# Minibinder design against a glutamine amidotransferase

Target, a glutamine amidotransferase from Pseudomonadota: MDDPAAPDLMIVLGGPVGVYETDAYPFLEEERQLLEKRLASGRPTLGICLGAQMIAEALGAKVAPMGYKEIGFSSLSLTEAGRVGPLRHLEGVRVLHWHGDAFDMPEGAASLATTALCATQGFAIGRNVLGLQFHPEVDACAGIERWLIGHAAELASAGIDPRALRADATKHGPTLREAARKTFTEWLQGTY

Starting minibinder, 63 residues: MELVDITKYLKEHYKGKNTTIRAEFEERSVSFYIDKDGVKREIAVIFHDYDEEIEKEVERIVQ

Structure prediction before any mutation:
């Protein structure tokens, strides 16, 4: 990438690694440097799961293991800032949680959402930076099976039945998909 | 949110008269461009790398 400020929008999606594992995965440091330049430009930037953690780290916030996992479909507690912006479409909606790390709230960011297991579920900096620790959409047919297979050992160690997660994805997936579409459409358009 | 869904949102948001959207895949990212009357503009870049099946679906959506 020649100029990280050139695209109208930068999005960093999730991945199965910790932001601090730069020795094993050197691309993490390369992407962090790109993100630092992108964030300095003030242009639209979105991070999901690992991507939110990388944005937070690039803004100087600490990212560390929680010591436990947050895995499954459950709702968010929206903050006052979360309820007046695009995340309001997720009120009462069960979103997919799948993480073992958490970020501290970046300086200058508005907190958007919490859960009992993780106080930092979402943040915004103005209209152009959004970070979400959770996953706003899961395809109940194809997407969830890739998650279940790719994380089988993690589920077993956490005592989580993949059949229960598949059932929840089928039950809650359509509602989440529609709510997520509204959330991201509104954010992309720059309205709250 | 999956790359496929992002691709659909970008198509809806940017596609217009005399505008084509194109995806360019790199080692760990995909870049989206619009081409309007021969003028090329990078509208988005998405990290991380995705498998060949997802890349084919992305190309189908933008056409």
């Amino acid at each position: 990438m020649d100029d990280p400020a050139a695209p109208d929008l930068m999005i960093v999606l999730g991945g199965p690694v910790g932001v601090y594992e730069t020795d094993a995965y050197p691309f993490l440091e390369e992407e962090r440097q790109l993100l630092e330049k992108r964030l300095a430009s003030g242009r639209p930037t979105l991070g999901i799961c690992l991507g939110a953690q990388m944005i937070a780290e690039a803004l100087g916030a600490k990212v560390a293991p929680m010591g436990y996992k947050e895995i499954g479909f459950s709702s968010l507690s929206l903050t006052e800032a979360g309820r007046v912006g695009p995340l309001r479409h997720l009120e009462g909606v069960r979103v997919l949680h799948w993480h073992g790390d958490a970020f501290d709230m970046p300086e200058g960011a508005a907190s958007l959402a919490t859960t009992a297991l993780c106080a930092t579920q979402g943040f915004a900096i103005g209209r152009n930076v959004l970070g979400l620790q959770f996953h706003p959409e899961v395809d109940a047919c194809a997407g969830i099976e890739r998650w279940l297979i790719g994380h089988a050992a993690e589920l077993a160690s956490a005592g989580i039945d993949p059949r229960a997660l598949r059932a929840d994805a089928t039950k809650h997936g359509p509602t989440l998909r529609e709510a997520a579409r509204k959330t991201f459409t509104e954010w992309l358009q720059g309205t709250y | 949110m999956e790359l496929v869904d992002i691709t659909k949102y970008l198509k809806e948001h940017y596609k217009g008269k005399n505008t084509t959207i194109r995806a360019e895949f790199e080692e760990r990212s995909v870049s989206f461009y619009i081409d309007k009357d021969g003028v090329k503009r990078e509208i988005a870049v998405i990290f991380h790398d995705y498998d060949e099946e997802i890349e084919k679906e992305v190309e189908r959506i933008v056409q």

The site centered on a hydrophobic target strand, L9 to V12, and the loops at its ends. In the starting model, binder strand 3 paired with it through backbone hydrogen bonds. Binder helix 1 lay against target I11, L13, E137, R181 and F184, while binder loops reached the target helix carrying F27, E30, E31 and L34.

All structures and binding effects here were computed, not observed. Each candidate added mutations to the parent sequence, the top-ranked design at that point, and was compared with it.

## 1. L3→Q/R41→K

With L3→Q/R41→K, the candidate ranked far lower than the parent sequence and was dropped. Binder L3, in helix 1, had only grazed target L13, but polar Q3 made no lasting contact, and binder I6 also came away from L13. On strand 3, K41 kept the salt bridge to target D8 while sitting near the like-charged target R43. Loosened helix packing may have contributed, though this pair alone could not separate the mutations.

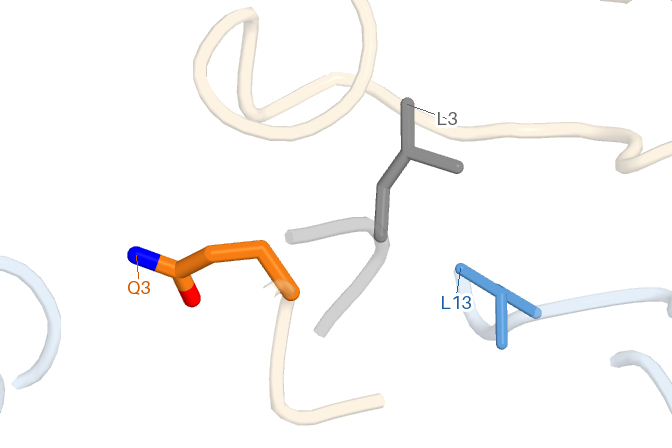
Binder L3→Q beside target L13, with the old side chain gray, the new one orange and the target blue. These views use one predicted model apiece and draw its polar contacts as dashes; the discussion ignores those that don't recur across predictions.

## 2. L3→K/E42→F

Predicted binding was weaker for L3→K/E42→F, so the parent sequence stayed. On strand 3, F42 packed on target P7 and bonded to the D8 backbone just as glutamate had. K3 made no stable target contact, and binder I6 again left target L13. The repeat suggested that a hydrophobic residue at position 3 helped seat helix 1.

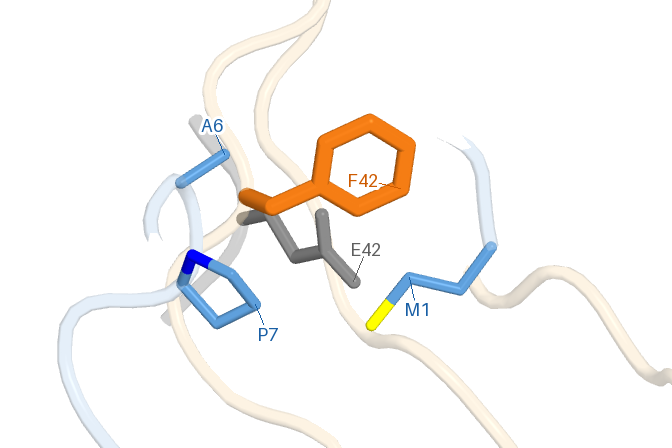
Binder E42→F with target M1, A6 and P7.

## 3. Y9→Q/F47→W

The Y9→Q/F47→W candidate scored level with the parent sequence and was not kept. In helix 1, Q9 still rested on target R181 and F184. The larger loop residue W47 retained phenylalanine's contacts, including target M10, V12 and L34, and reached L35 too. However, binder R28 lost its salt bridge to target E30, and binder H48 its hydrogen bond to target E31. Gains and losses may have canceled.

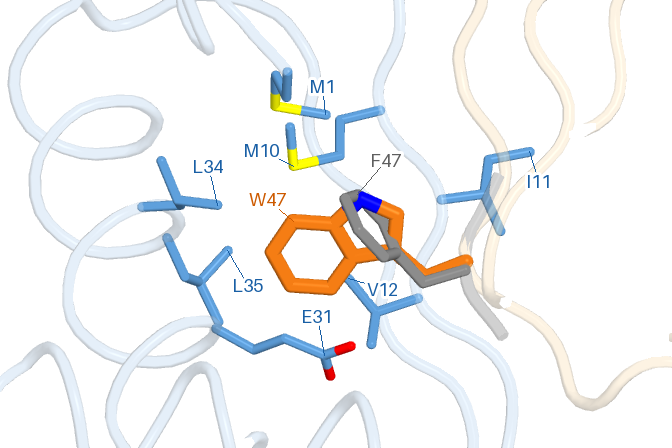
Binder F47→W among target M10, V12, E31, L34 and L35.

## 4. R41→K

On its own, R41→K left predicted affinity essentially unchanged and was not adopted. Either positive side chain formed the salt bridge with target D8. This pointed to L3→Q as the likely source of the large drop in candidate 1.

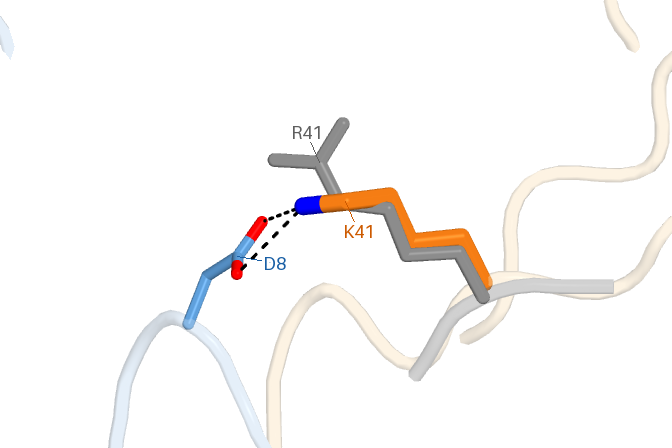
Binder R41→K next to target D8.

## 5. Y9→F/E42→H

Combining Y9→F/E42→H gave stronger predicted binding, and this candidate became the parent sequence. Binder Y9 had packed on target R181 and F184. Without the hydroxyl, F9 lay against F184, T185 and L188, a largely nonpolar helix surface suited to a plain aromatic ring. H42 kept the contacts with target P7 and the D8 backbone while removing a negative charge near that aspartate. The backbone of binder M1 also gained a hydrogen bond to target H135. Either mutation could have supplied the gain.

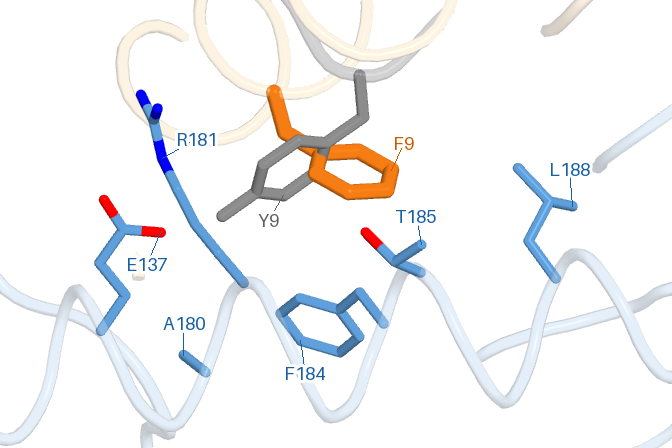
Binder Y9→F with target R181, F184, T185 and L188.

## 6. H13→Y/E26→G

H13→Y/E26→G ranked alongside the parent sequence, which was retained. In helix 1, Y13 extended histidine's contact with target L188 to T185 and Q189. On strand 1, G26 gave up only a glancing contact with target M1. Meanwhile the binder's own M1 lost target I48, H135 and P136, possibly offsetting the added packing.

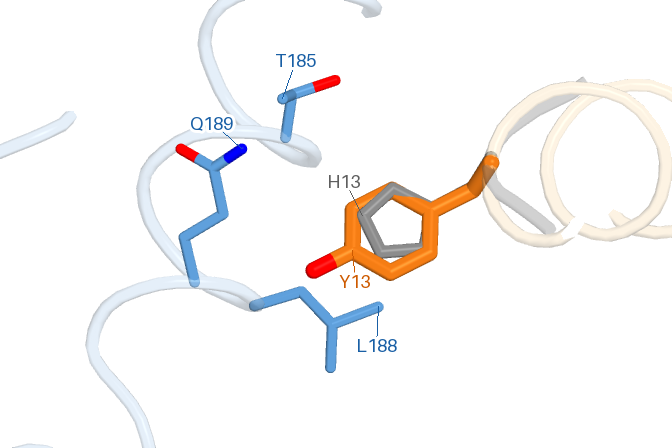
Binder H13→Y beside target T185, L188 and Q189.

## 7. M1→W/R41→K

The pair M1→W/R41→K scored below the parent sequence and was discarded. Binder M1 had packed on target I48, P136 and F184, with its backbone bonded to H135 and E137. W1 packed on I48, E137 and F184 but lost P136 and the hydrogen bonds, while K41 still paired with target D8. Since R41→K had been neutral earlier, the likelier cause was a bulky indole fitting this pose less well than flexible methionine.

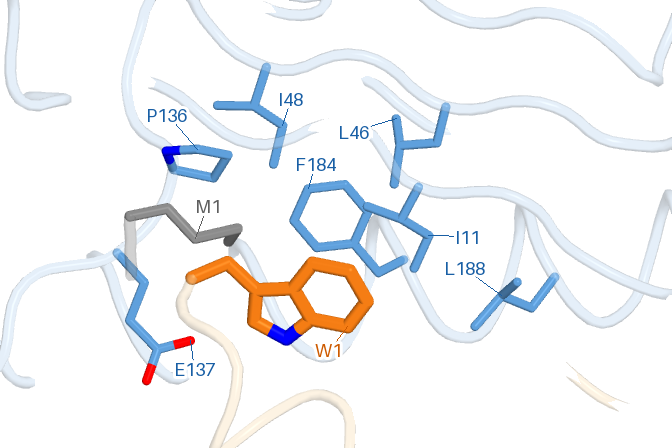
Binder M1→W among target I48, P136, E137 and F184.

## 8. A44→Y

A44→Y raised predicted affinity and was carried into the parent sequence. On strand 3, alanine had only brushed target P7 and L9. Tyrosine packed on target M1, P7 and M10, and its backbone bonded to L9 and I11, the role binder V45 had held at the start.

The pose shifted as well. Binder M1 left target I48, H135 and P136, while binder E2 gained hydrogen bonds to target H135 and the G14 backbone. A larger side chain covering the nonpolar patch plausibly stabilized this strand alignment.

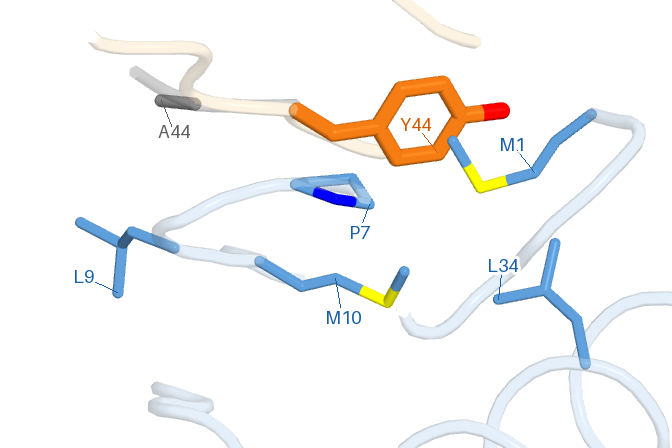
Binder A44→Y with target M1, P7, L9, M10 and L34.

## 9. K8→R

After K8→R, predicted binding was about the same, and lysine stayed. Binder K8, in helix 1, had formed a salt bridge with target D139, whereas R8 found no steady partner. Binder D5 also moved away from the like-charged D139. Either that relief compensated, or the salt bridge contributed little.

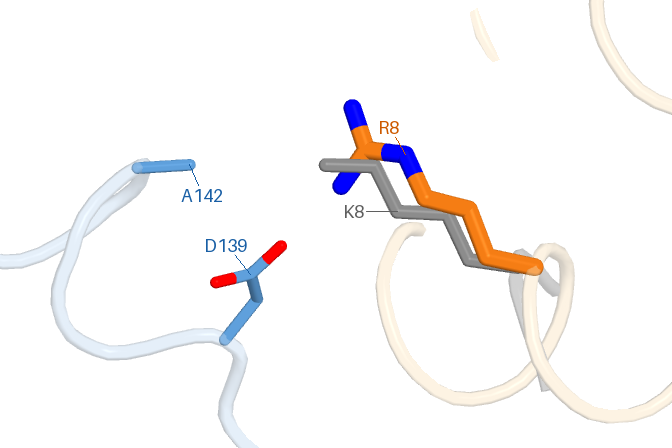
Binder K8→R near target D139 and A142.

## 10. I6→L/Y44→L

The candidate carrying I6→L/Y44→L ranked neither higher nor lower, leaving the parent sequence in place. In helix 1, L6 kept target L13 and exchanged E137 for I11. L44 lost target M10 but preserved the packing on M1 and P7 and the backbone bonds to L9 and I11. Position 44 therefore seemed to need hydrophobic bulk more than an aromatic ring specifically.

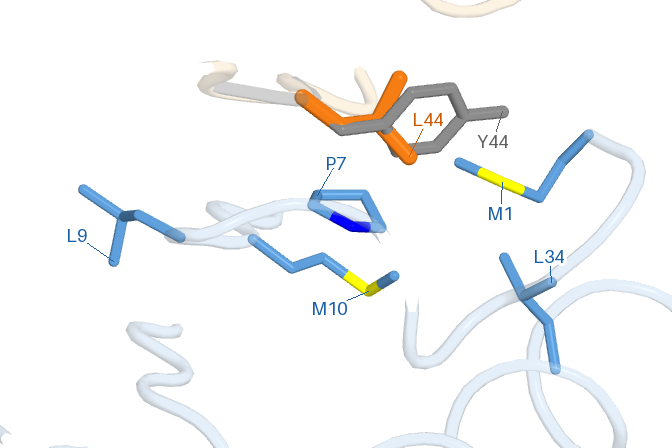
Binder Y44→L with target M1, P7, L9, M10 and L34.

## 11. H48→Y

H48→Y made no clear difference to predicted affinity and was set aside. In the loop after strand 3, histidine had hydrogen-bonded to the backbone of target L13 and G14. Tyrosine lost those bonds but added packing on V12, L13 and E31. Both rings touched target G15, F27 and L50 and hydrogen-bonded to E31, so the exchange of polar contacts for packing appeared even.

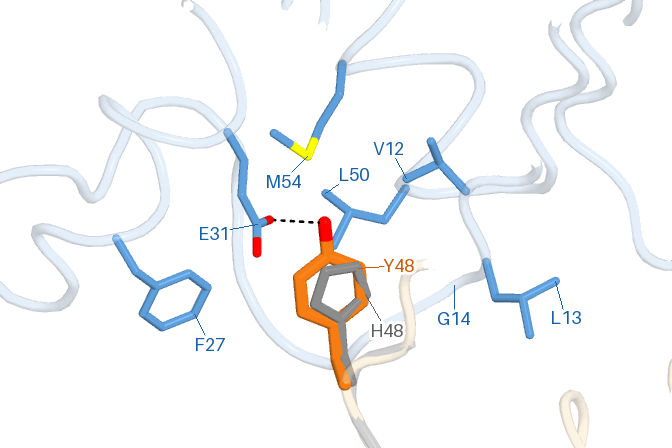
Binder H48→Y among target V12, L13, G14, F27, E31 and L50.

## 12. E26→Q/I54→T

With E26→Q/I54→T, the candidate scored much like the parent sequence and was not taken forward. Neither residue at position 26 held a target contact, and T54 in helix 2 lost only isoleucine's faint touch on target R146. Both positions seemed peripheral.

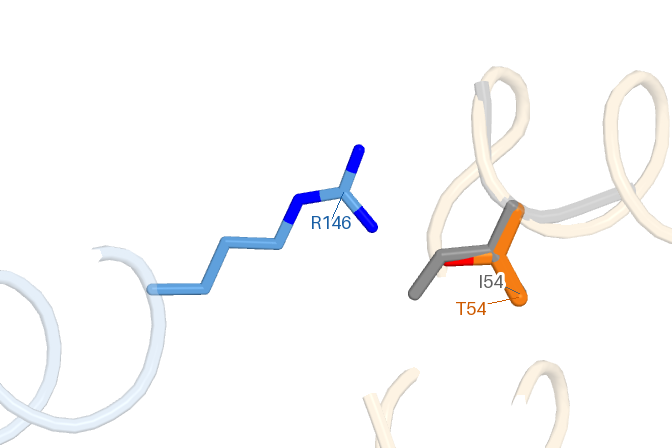
Binder I54→T near target R146.

## 13. R60→E

The charge reversal R60→E left the ranking about where it was, and the parent sequence stood. This helix 2 position had no persistent target contact with either charge. Nearby, binder E57 gained a salt bridge to target R146, with no evident benefit.

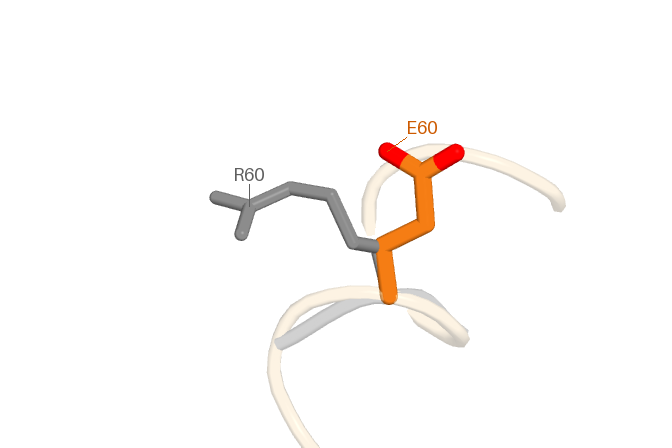
Binder R60→E, with no target residue close enough to be drawn.

## 14. R28→Q

For R28→Q, predicted binding held roughly steady, and the mutation was not kept. In its binder loop, arginine had packed on target F27 and formed salt bridges with E30 and E31. Glutamine merely skimmed F27 and E31. The contacts did not explain why this cost so little, although surface salt bridges often yield little net energy in water.

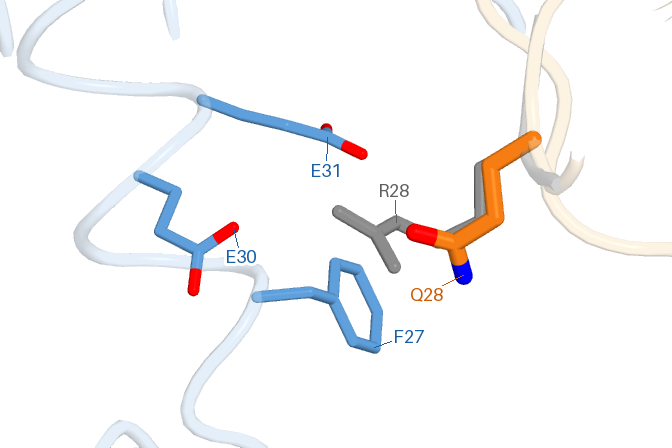
Binder R28→Q facing target F27, E30 and E31.

## 15. M1→P/I43→T

M1→P/I43→T scored on a par with the parent sequence and was not adopted. In the shifted pose, binder M1 rested on target R146. P1 kept that contact and added W147, though binder E2 lost its hydrogen bond to target H135. On strand 3, T43 packed on target L9 and I11 as isoleucine had, perhaps because both are β-branched and suit a strand.

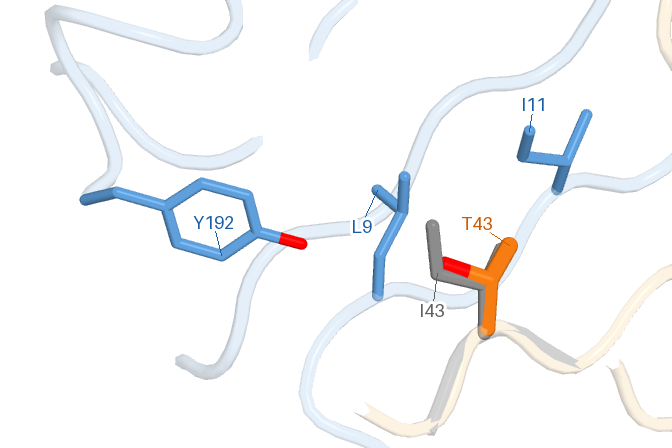
Binder I43→T with target L9, I11 and Y192.

## The resulting design

The best design came from candidate 8 and carried Y9→F/E42→H/A44→Y. It ranked far higher than the starting design, and its interface was predicted with confidence.

Final sequence: MELVDITKFLKEHYKGKNTTIRAEFEERSVSFYIDKDGVKRHIYVIFHDYDEEIEKEVERIVQ

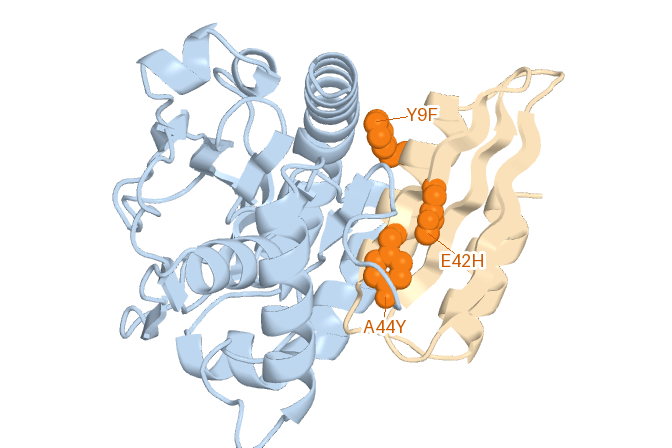
The whole final complex, with the target pale blue, the binder pale orange and side chains that differ from the start as orange spheres.

## What this target wants from a binder

The predictions favored a binder strand paired with the target backbone from D8 to L13, through binder positions 42, 44 and 46. Position 44 did best with a sizable hydrophobic side chain over target M1 and P7: tyrosine outranked alanine, and leucine appeared to serve too. Binder I43 and V45 covered target L9, I11 and L13. At position 48, histidine or tyrosine could pack on target F27 and L50 while hydrogen-bonding to E31.

Along helix 1, the models favored leucine at position 3 and isoleucine or leucine at position 6, against target L13. They also favored F9 against target F184 and L188, although its gain was seen only together with H42. Binder E2 added hydrogen bonds at target G14 and H135.

The changes to avoid, judging from paired mutations, were polar or charged residues at position 3 and, at least in the earlier pose, tryptophan at position 1. Altering peripheral charges or salt bridges at positions 8, 26, 28 and 60 barely moved predicted binding, which appeared to rest mainly on strand pairing and the hydrophobic packing around it.